# Fitting a minibinder to the surface of CaiE

The binder covers a patch of strands and loops on carnitine operon protein CaiE from Peptoniphilus ivorii. This surface mixes nonpolar side chains, exposed backbone groups and positively charged lysine and arginine. Nothing here was tested at the bench: all structures and effects on binding are computed predictions.

Target sequence: MKQYSESITIKGDAKIDESAVLDEHVTIDATEGAVFIEGGAHIEKGTEILGAAGATTKIGAYAHIGEHARIRGSQIGAYATVKDEVMTGHEVYVGDYSIVEAKTVLNDTAKVPSRAVASGSPFSIVRGLTQEELDEADGRRC

Starting binder: GSEEDYRMLLDFALSRGFSEKEARLMAKRGIYLIRIGAFKSAEQIIKFLEDNPDSLLDKNFRFHQ

The binder has 65 residues. Below, numbers up to 65 refer to the binder and higher numbers to the target. Each mutant is made from the best design so far and compared with it.

## Helix 3 and the loops on either side

The first mutant combines F39->D and S55->H, and it scores far below the starting design. Both positions lie in loops: F39 rests against target I125, while S55 hydrogen-bonds to R115 and the backbone of S114. The mutant has no reliably predicted placement, so its contacts are unknown. A charge beside isoleucine, or a ring replacing a small serine, could each be costly.

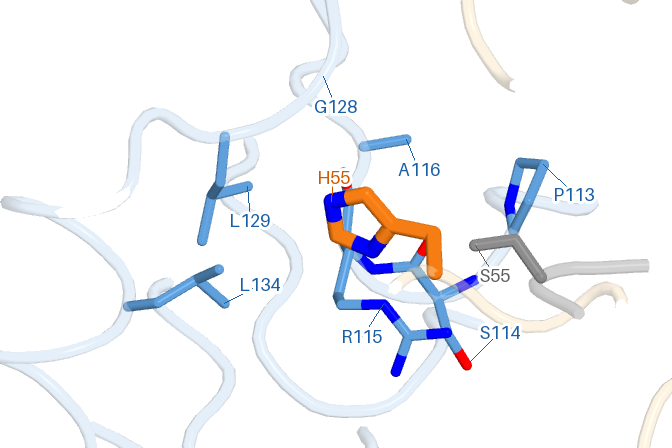
S55->H overlaid on the earlier pose near target S114 and R115, with the old side chain gray, the new one orange and target residues blue. These views use one predicted model apiece and draw its polar contacts as dashes; the text follows the consensus of the predictions, so the two can differ.

With F48->N and F61->L, computed binding goes down sharply. F48, on helix 3, lies across target P113, R115, A116, R127 and G128, and loop residue F61 meets Y93 and K111. No dependable complex emerges. A small polar asparagine probably cannot cover the same broad patch, though the loss of the ring at 61 may matter too.

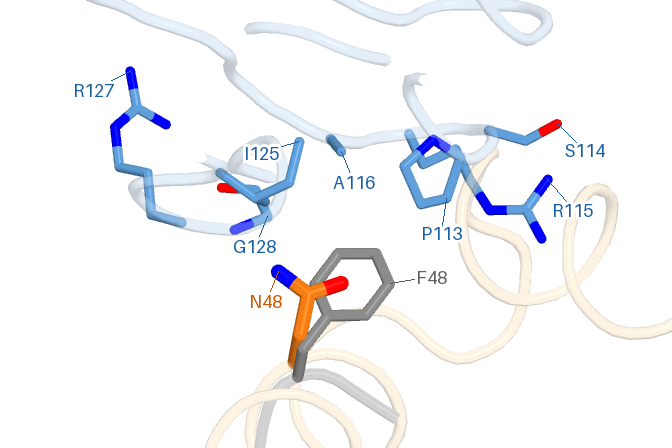
F48->N overlaid on the earlier pose near target P113, R115, A116 and R127.

Next come I36->Q and N60->R, and predicted binding is greatly reduced. In the starting design, I36 on helix 2 touches target F123, and loop residue N60 leans on Y93. The mutant's position is uncertain. Glutamine may weaken a nonpolar contact, and arginine brings positive charge to a site already rich in it.

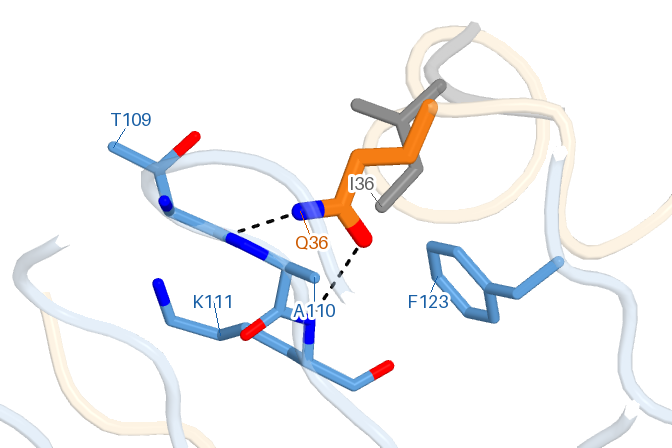
I36->Q with target T109, A110, K111 and F123.

Three loop changes, S55->G, L56->I and R62->A, together score far below the start. Originally L56 sits against target P113 and the backbone of R62 hydrogen-bonds to K111. The new contacts cannot be assigned, but glycine lacks the hydroxyl of S55 and isoleucine branches closer to the backbone, so the loop may change shape.

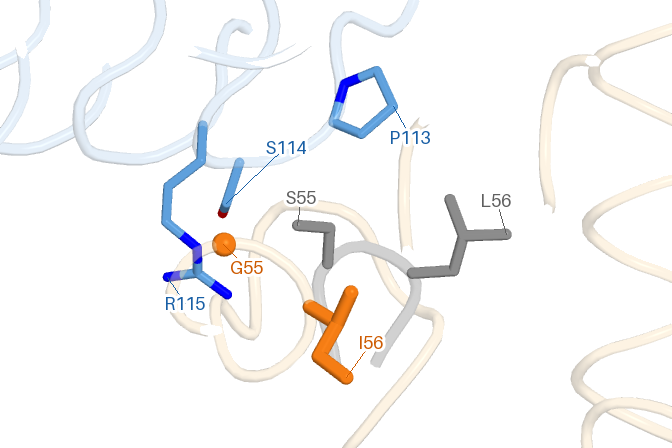
S55->G and L56->I overlaid on the earlier pose near target P113, S114 and R115.

For A38->K, F39->E and N60->G, computed binding falls steeply. Loop residue A38 touches target F123 and forms a backbone-to-backbone hydrogen bond with I125, the residue that F39 covers. The mutant cannot be placed with confidence. Charged side chains plausibly suit this nonpolar spot poorly, and glycine leaves position 60 no side chain to offer Y93.

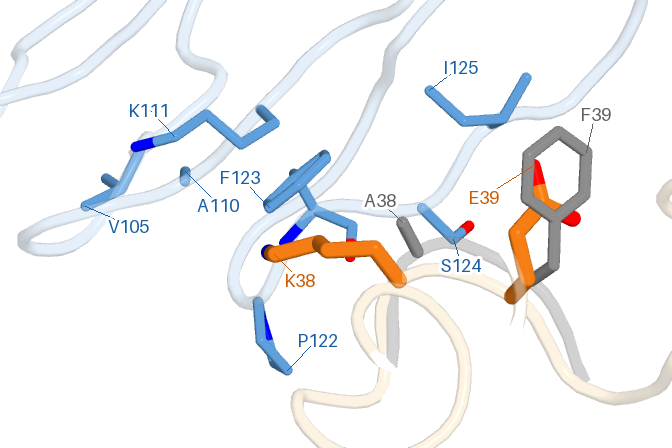
A38->K and F39->E overlaid on the earlier pose near target F123, S124 and I125.

Pairing F39->D with F48->I leaves predicted binding much reduced, with no clear binding arrangement. The rings that cover target I125 and the patch around A116 are both gone. Isoleucine is still nonpolar, but its effect cannot be separated from that of the aspartate.

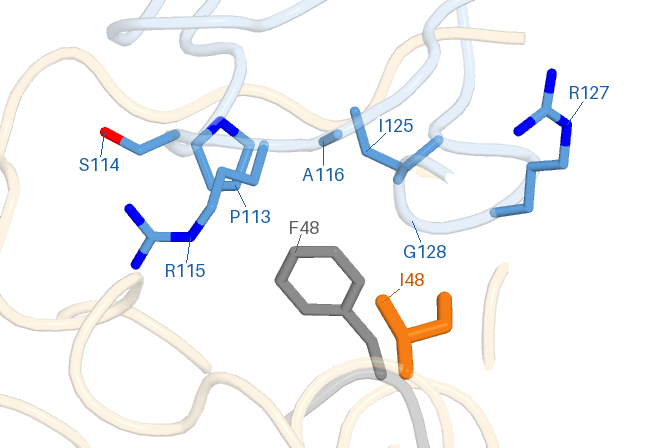
F48->I overlaid on the earlier pose near target A116, I125 and R127.

## Helix 2 and the residues around target K111

The mutant with Y32->E and N60->H scores far below the starting design. Y32, on helix 2, hydrogen-bonds to the side chain and backbone of target T109 and lies against K111, while N60 meets Y93. Without a trustworthy structure for the mutant, contacts cannot show which change is responsible.

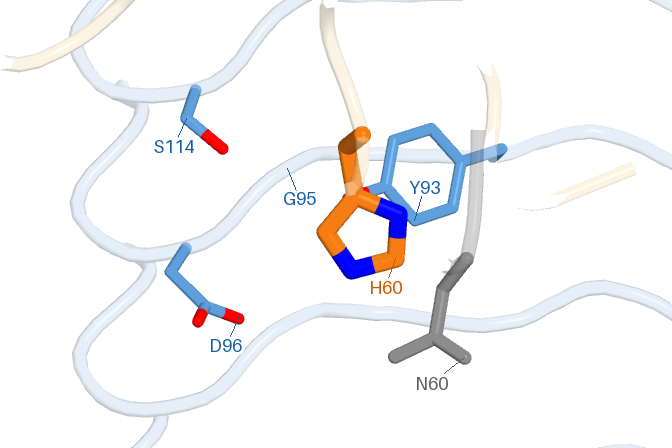
N60->H overlaid on the earlier pose near target Y93, G95 and D96.

When L33->I, F48->I and F61->Y are combined, computed binding goes far down. L33 on helix 2 and F61 in the loop both touch target K111 in the original, and the mutant's contacts are unresolved. These substitutions are chemically mild, which suggests that shape matters at one or more of the positions.

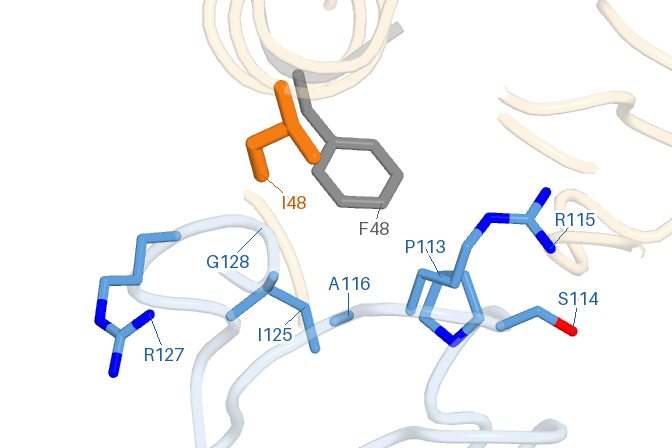
F48->I overlaid on the earlier pose near target P113, R115 and G128.

The mutant with Y32->E and R62->G scores above the starting design. E32 gives up the hydrogen bonds to target T109, but stays against K111 and forms a salt bridge with it. G62 loses the backbone hydrogen bond and only grazes K111 and Y93. Meanwhile I36 shifts from F123 to A110 and K111, S55 gains a hydrogen bond to S114, N60 eases off Y93, and D58 is no longer close to the like charge of target D96.

Adding an acid and removing an arginine near a target lysine is a plausible electrostatic gain. Y32->E fared badly alongside N60->H, however, so the credit belongs to the pair. Both changes are carried forward.

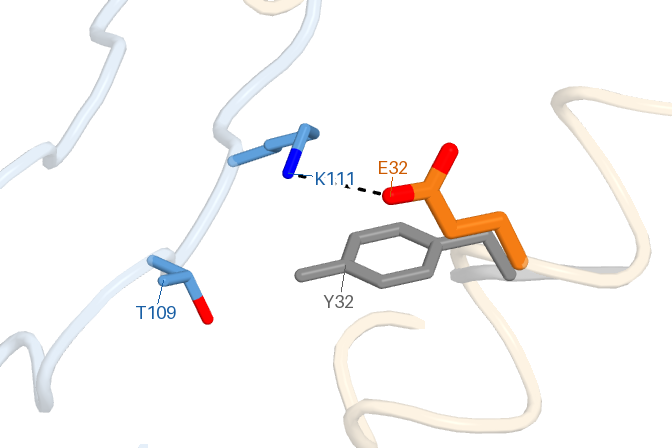
Y32->E with target T109 and K111.

## The C-terminal loop

With D5->E, S41->T and L56->F, predicted binding is greatly reduced relative to the best design so far. Position 5 on helix 1 and position 41 in a loop have no lasting target contact before or after. F56 fails to keep the leucine's hold on target P113, F48 loses P113 and R115, and the salt bridge from D54 to R115 disappears. This side of the interface seems to loosen.

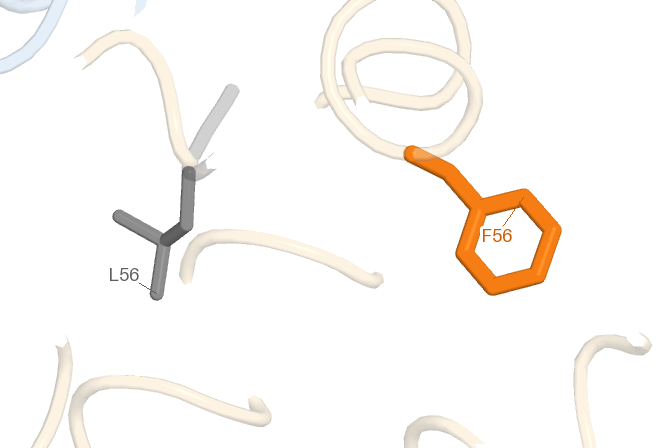
L56->F, with the old binder overlaid on the new pose and no target residue near enough to draw.

After L56->K, F63->W and Q65->N, computed binding drops a long way. K56 leaves target P113, W63 lies on Y93 and K111 where F63 met Q75, and position 65 loses its faint contacts. F48 gains I125 but loses P113 and R115, and S55 drops a hydrogen bond to S114. The new packing apparently does not repay these losses.

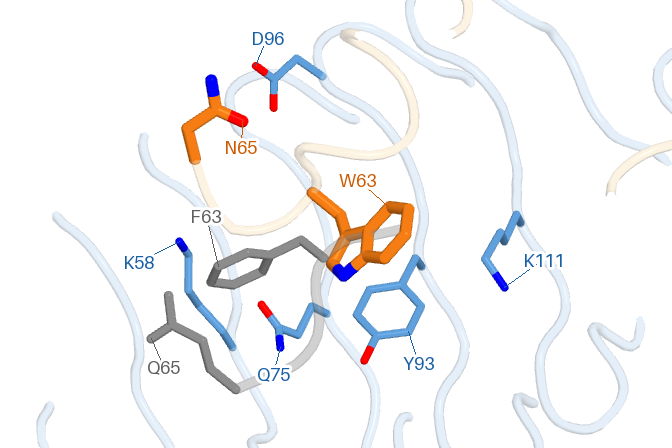
F63->W and Q65->N near target Q75, Y93 and K111, with the old binder overlaid on the new pose.

Introducing L56->Y, N60->F and H64->F gives a mutant that scores far below the best design so far. Beforehand, L56 contacts target P113, while N60 and H64 only brush Y93 and E91, respectively. No convincing placement is found afterward. The loop may be unable to accommodate all these rings at once.

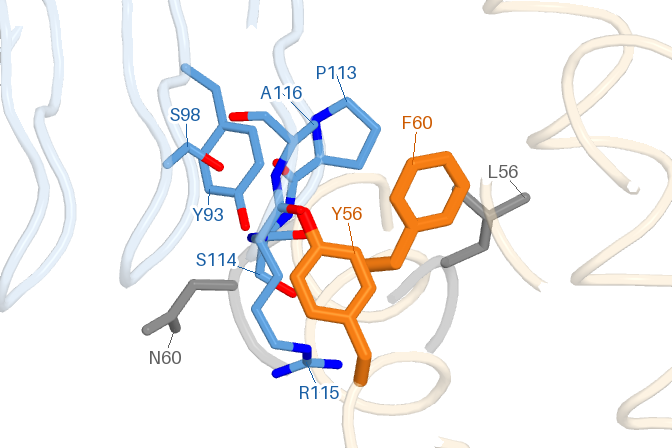
L56->Y and N60->F overlaid on the earlier pose near target Y93, P113 and S114.

With D5->E, L56->F and F63->D, predicted binding is improved. Position 63 trades packing against target Q75 for a salt bridge with K111, F56 this time stays on P113, and E5 still makes no lasting contact. N60 gains a hydrogen bond to Q75, and the backbone of F61 gains one to K111. In exchange, F48 loses P113, D54 loses its salt bridge, and S55 loses a hydrogen bond to S114 while keeping the one to its backbone.

D5->E and L56->F also appeared in the poorly scoring mutant with S41->T. The salt bridge from D63 is therefore an attractive explanation, although keeping S41 could also matter. All three changes join the best design so far.

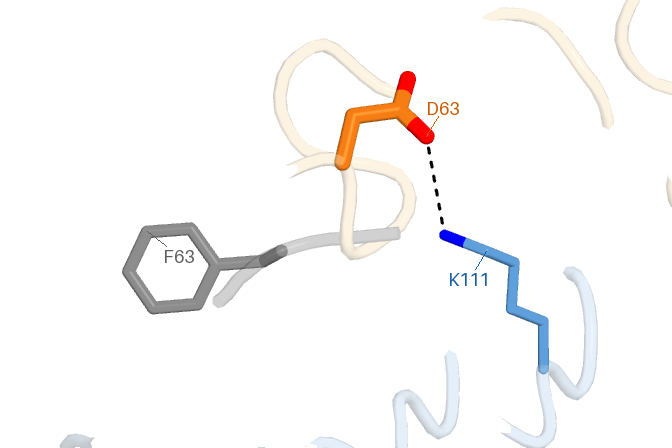
F63->D near target K111, with the old binder overlaid on the new pose.

## The target strands and the loop beside them

Changing A38->G and H64->N sends computed binding far down. G38 keeps the backbone hydrogen bond to target I125 but no longer touches F123, and N64 loses a glancing contact with Q75. The D63 salt bridge to K111 and the D58 hydrogen bond to Y93 also go. F48 exchanges R115 for I125, D54 regains R115, and D58 bonds to the backbone of S114. Alanine's methyl group may help seat the binder, though this pair does not isolate it.

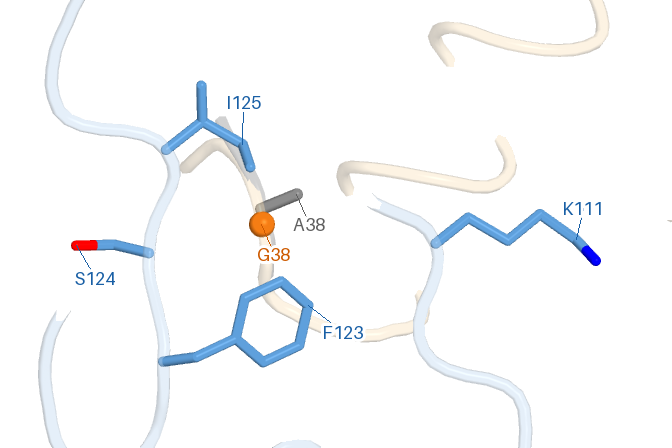
A38->G with target F123, S124 and I125.

The combination of L33->D and N52->Q scores far below the best design so far. In that design L33 nestles against target K111 and P113, while loop residue N52 only skims R115 and G128. The mutant's contacts are undetermined. An acid near K111 is evidently no guarantee of a gain, perhaps because position 33 is needed for nonpolar packing.

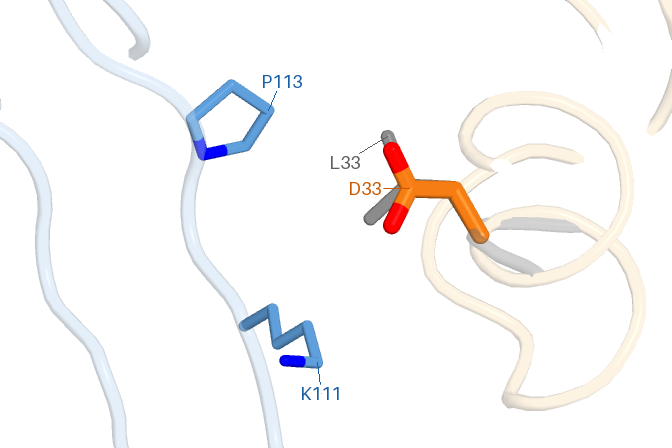
L33->D overlaid on the earlier pose near target K111 and P113.

For F48->W, S55->I and G62->R, predicted binding is sharply reduced. Before the changes, F48 covers target R115, A116, R127 and G128, S55 bonds to the backbone of S114, and the backbone of G62 bonds to K111. The mutant has no well-defined fit. Tryptophan may be too large, isoleucine lacks a hydroxyl, and arginine returns positive charge to the neighborhood of K111.

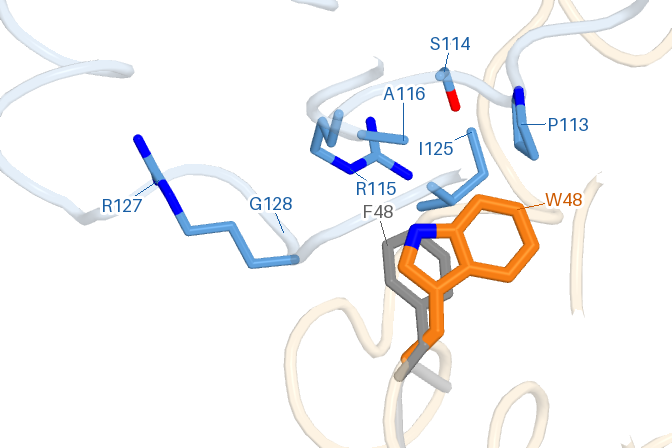
F48->W overlaid on the earlier pose near target R115, A116, R127 and G128.

With A38->W, F39->I and D58->Q, computed binding goes down by a wide margin. These changes replace the residues that meet target F123, I125 and Y93, and no reliable new contacts can be read. Crowding by tryptophan in an alanine's place is one reasonable guess.

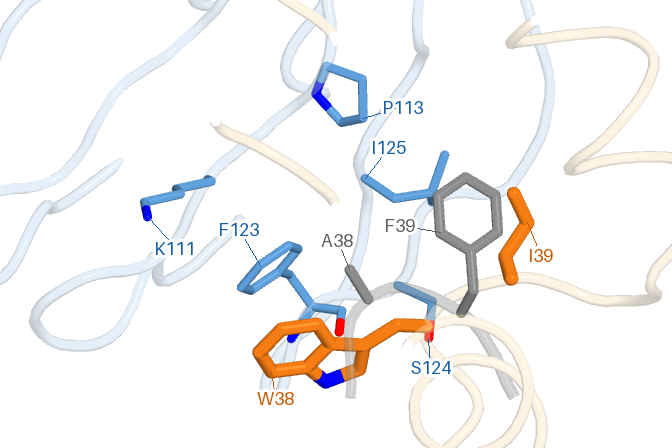
A38->W and F39->I with target F123, S124 and I125.

## What this surface wants from a binder

The best design overall carries D5->E, Y32->E, L56->F, R62->G and F63->D. It scores far above the start, and its interface is predicted with confidence.

Final binder: GSEEEYRMLLDFALSRGFSEKEARLMAKRGIELIRIGAFKSAEQIIKFLEDNPDSFLDKNFGDHQ

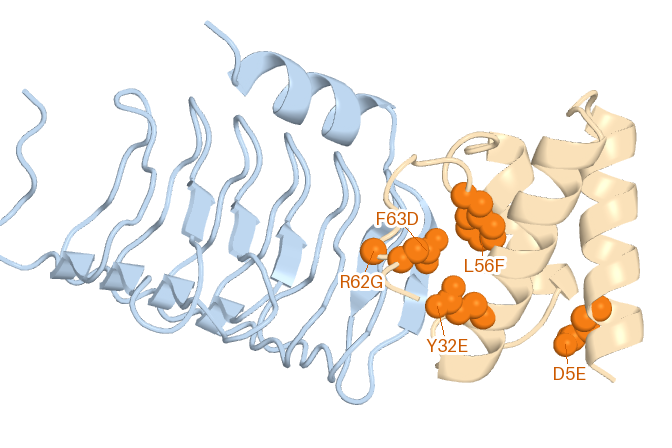
The final complex, with the target pale blue, the binder pale orange and side chains that differ from the start as orange spheres.

The predictions favor a binder that surrounds target K111. Acids at 32 and 63 pair with its charge, nonpolar L33, I36 and F61 pack against it, and the backbone at 61 and 62 supplies hydrogen bonds, with glycine at 62.

Around this center, they favor alanine at 38 beside target F123, with its backbone bonded to I125, and phenylalanines at 39 and 48 to cover I125 and the patch around A116 and R127. Leucine or phenylalanine at 56 can cover P113, depending on the accompanying changes. Short polar side chains at 55, 58 and 60 hydrogen-bond to S114, Y93 and Q75, respectively.

The predictions argue against charge at 33, 38 or 39, against replacing F48, and against extra positive charge or a crowd of new rings in the C-terminal loop. Because every mutant combines changes, these preferences for single positions remain inferences.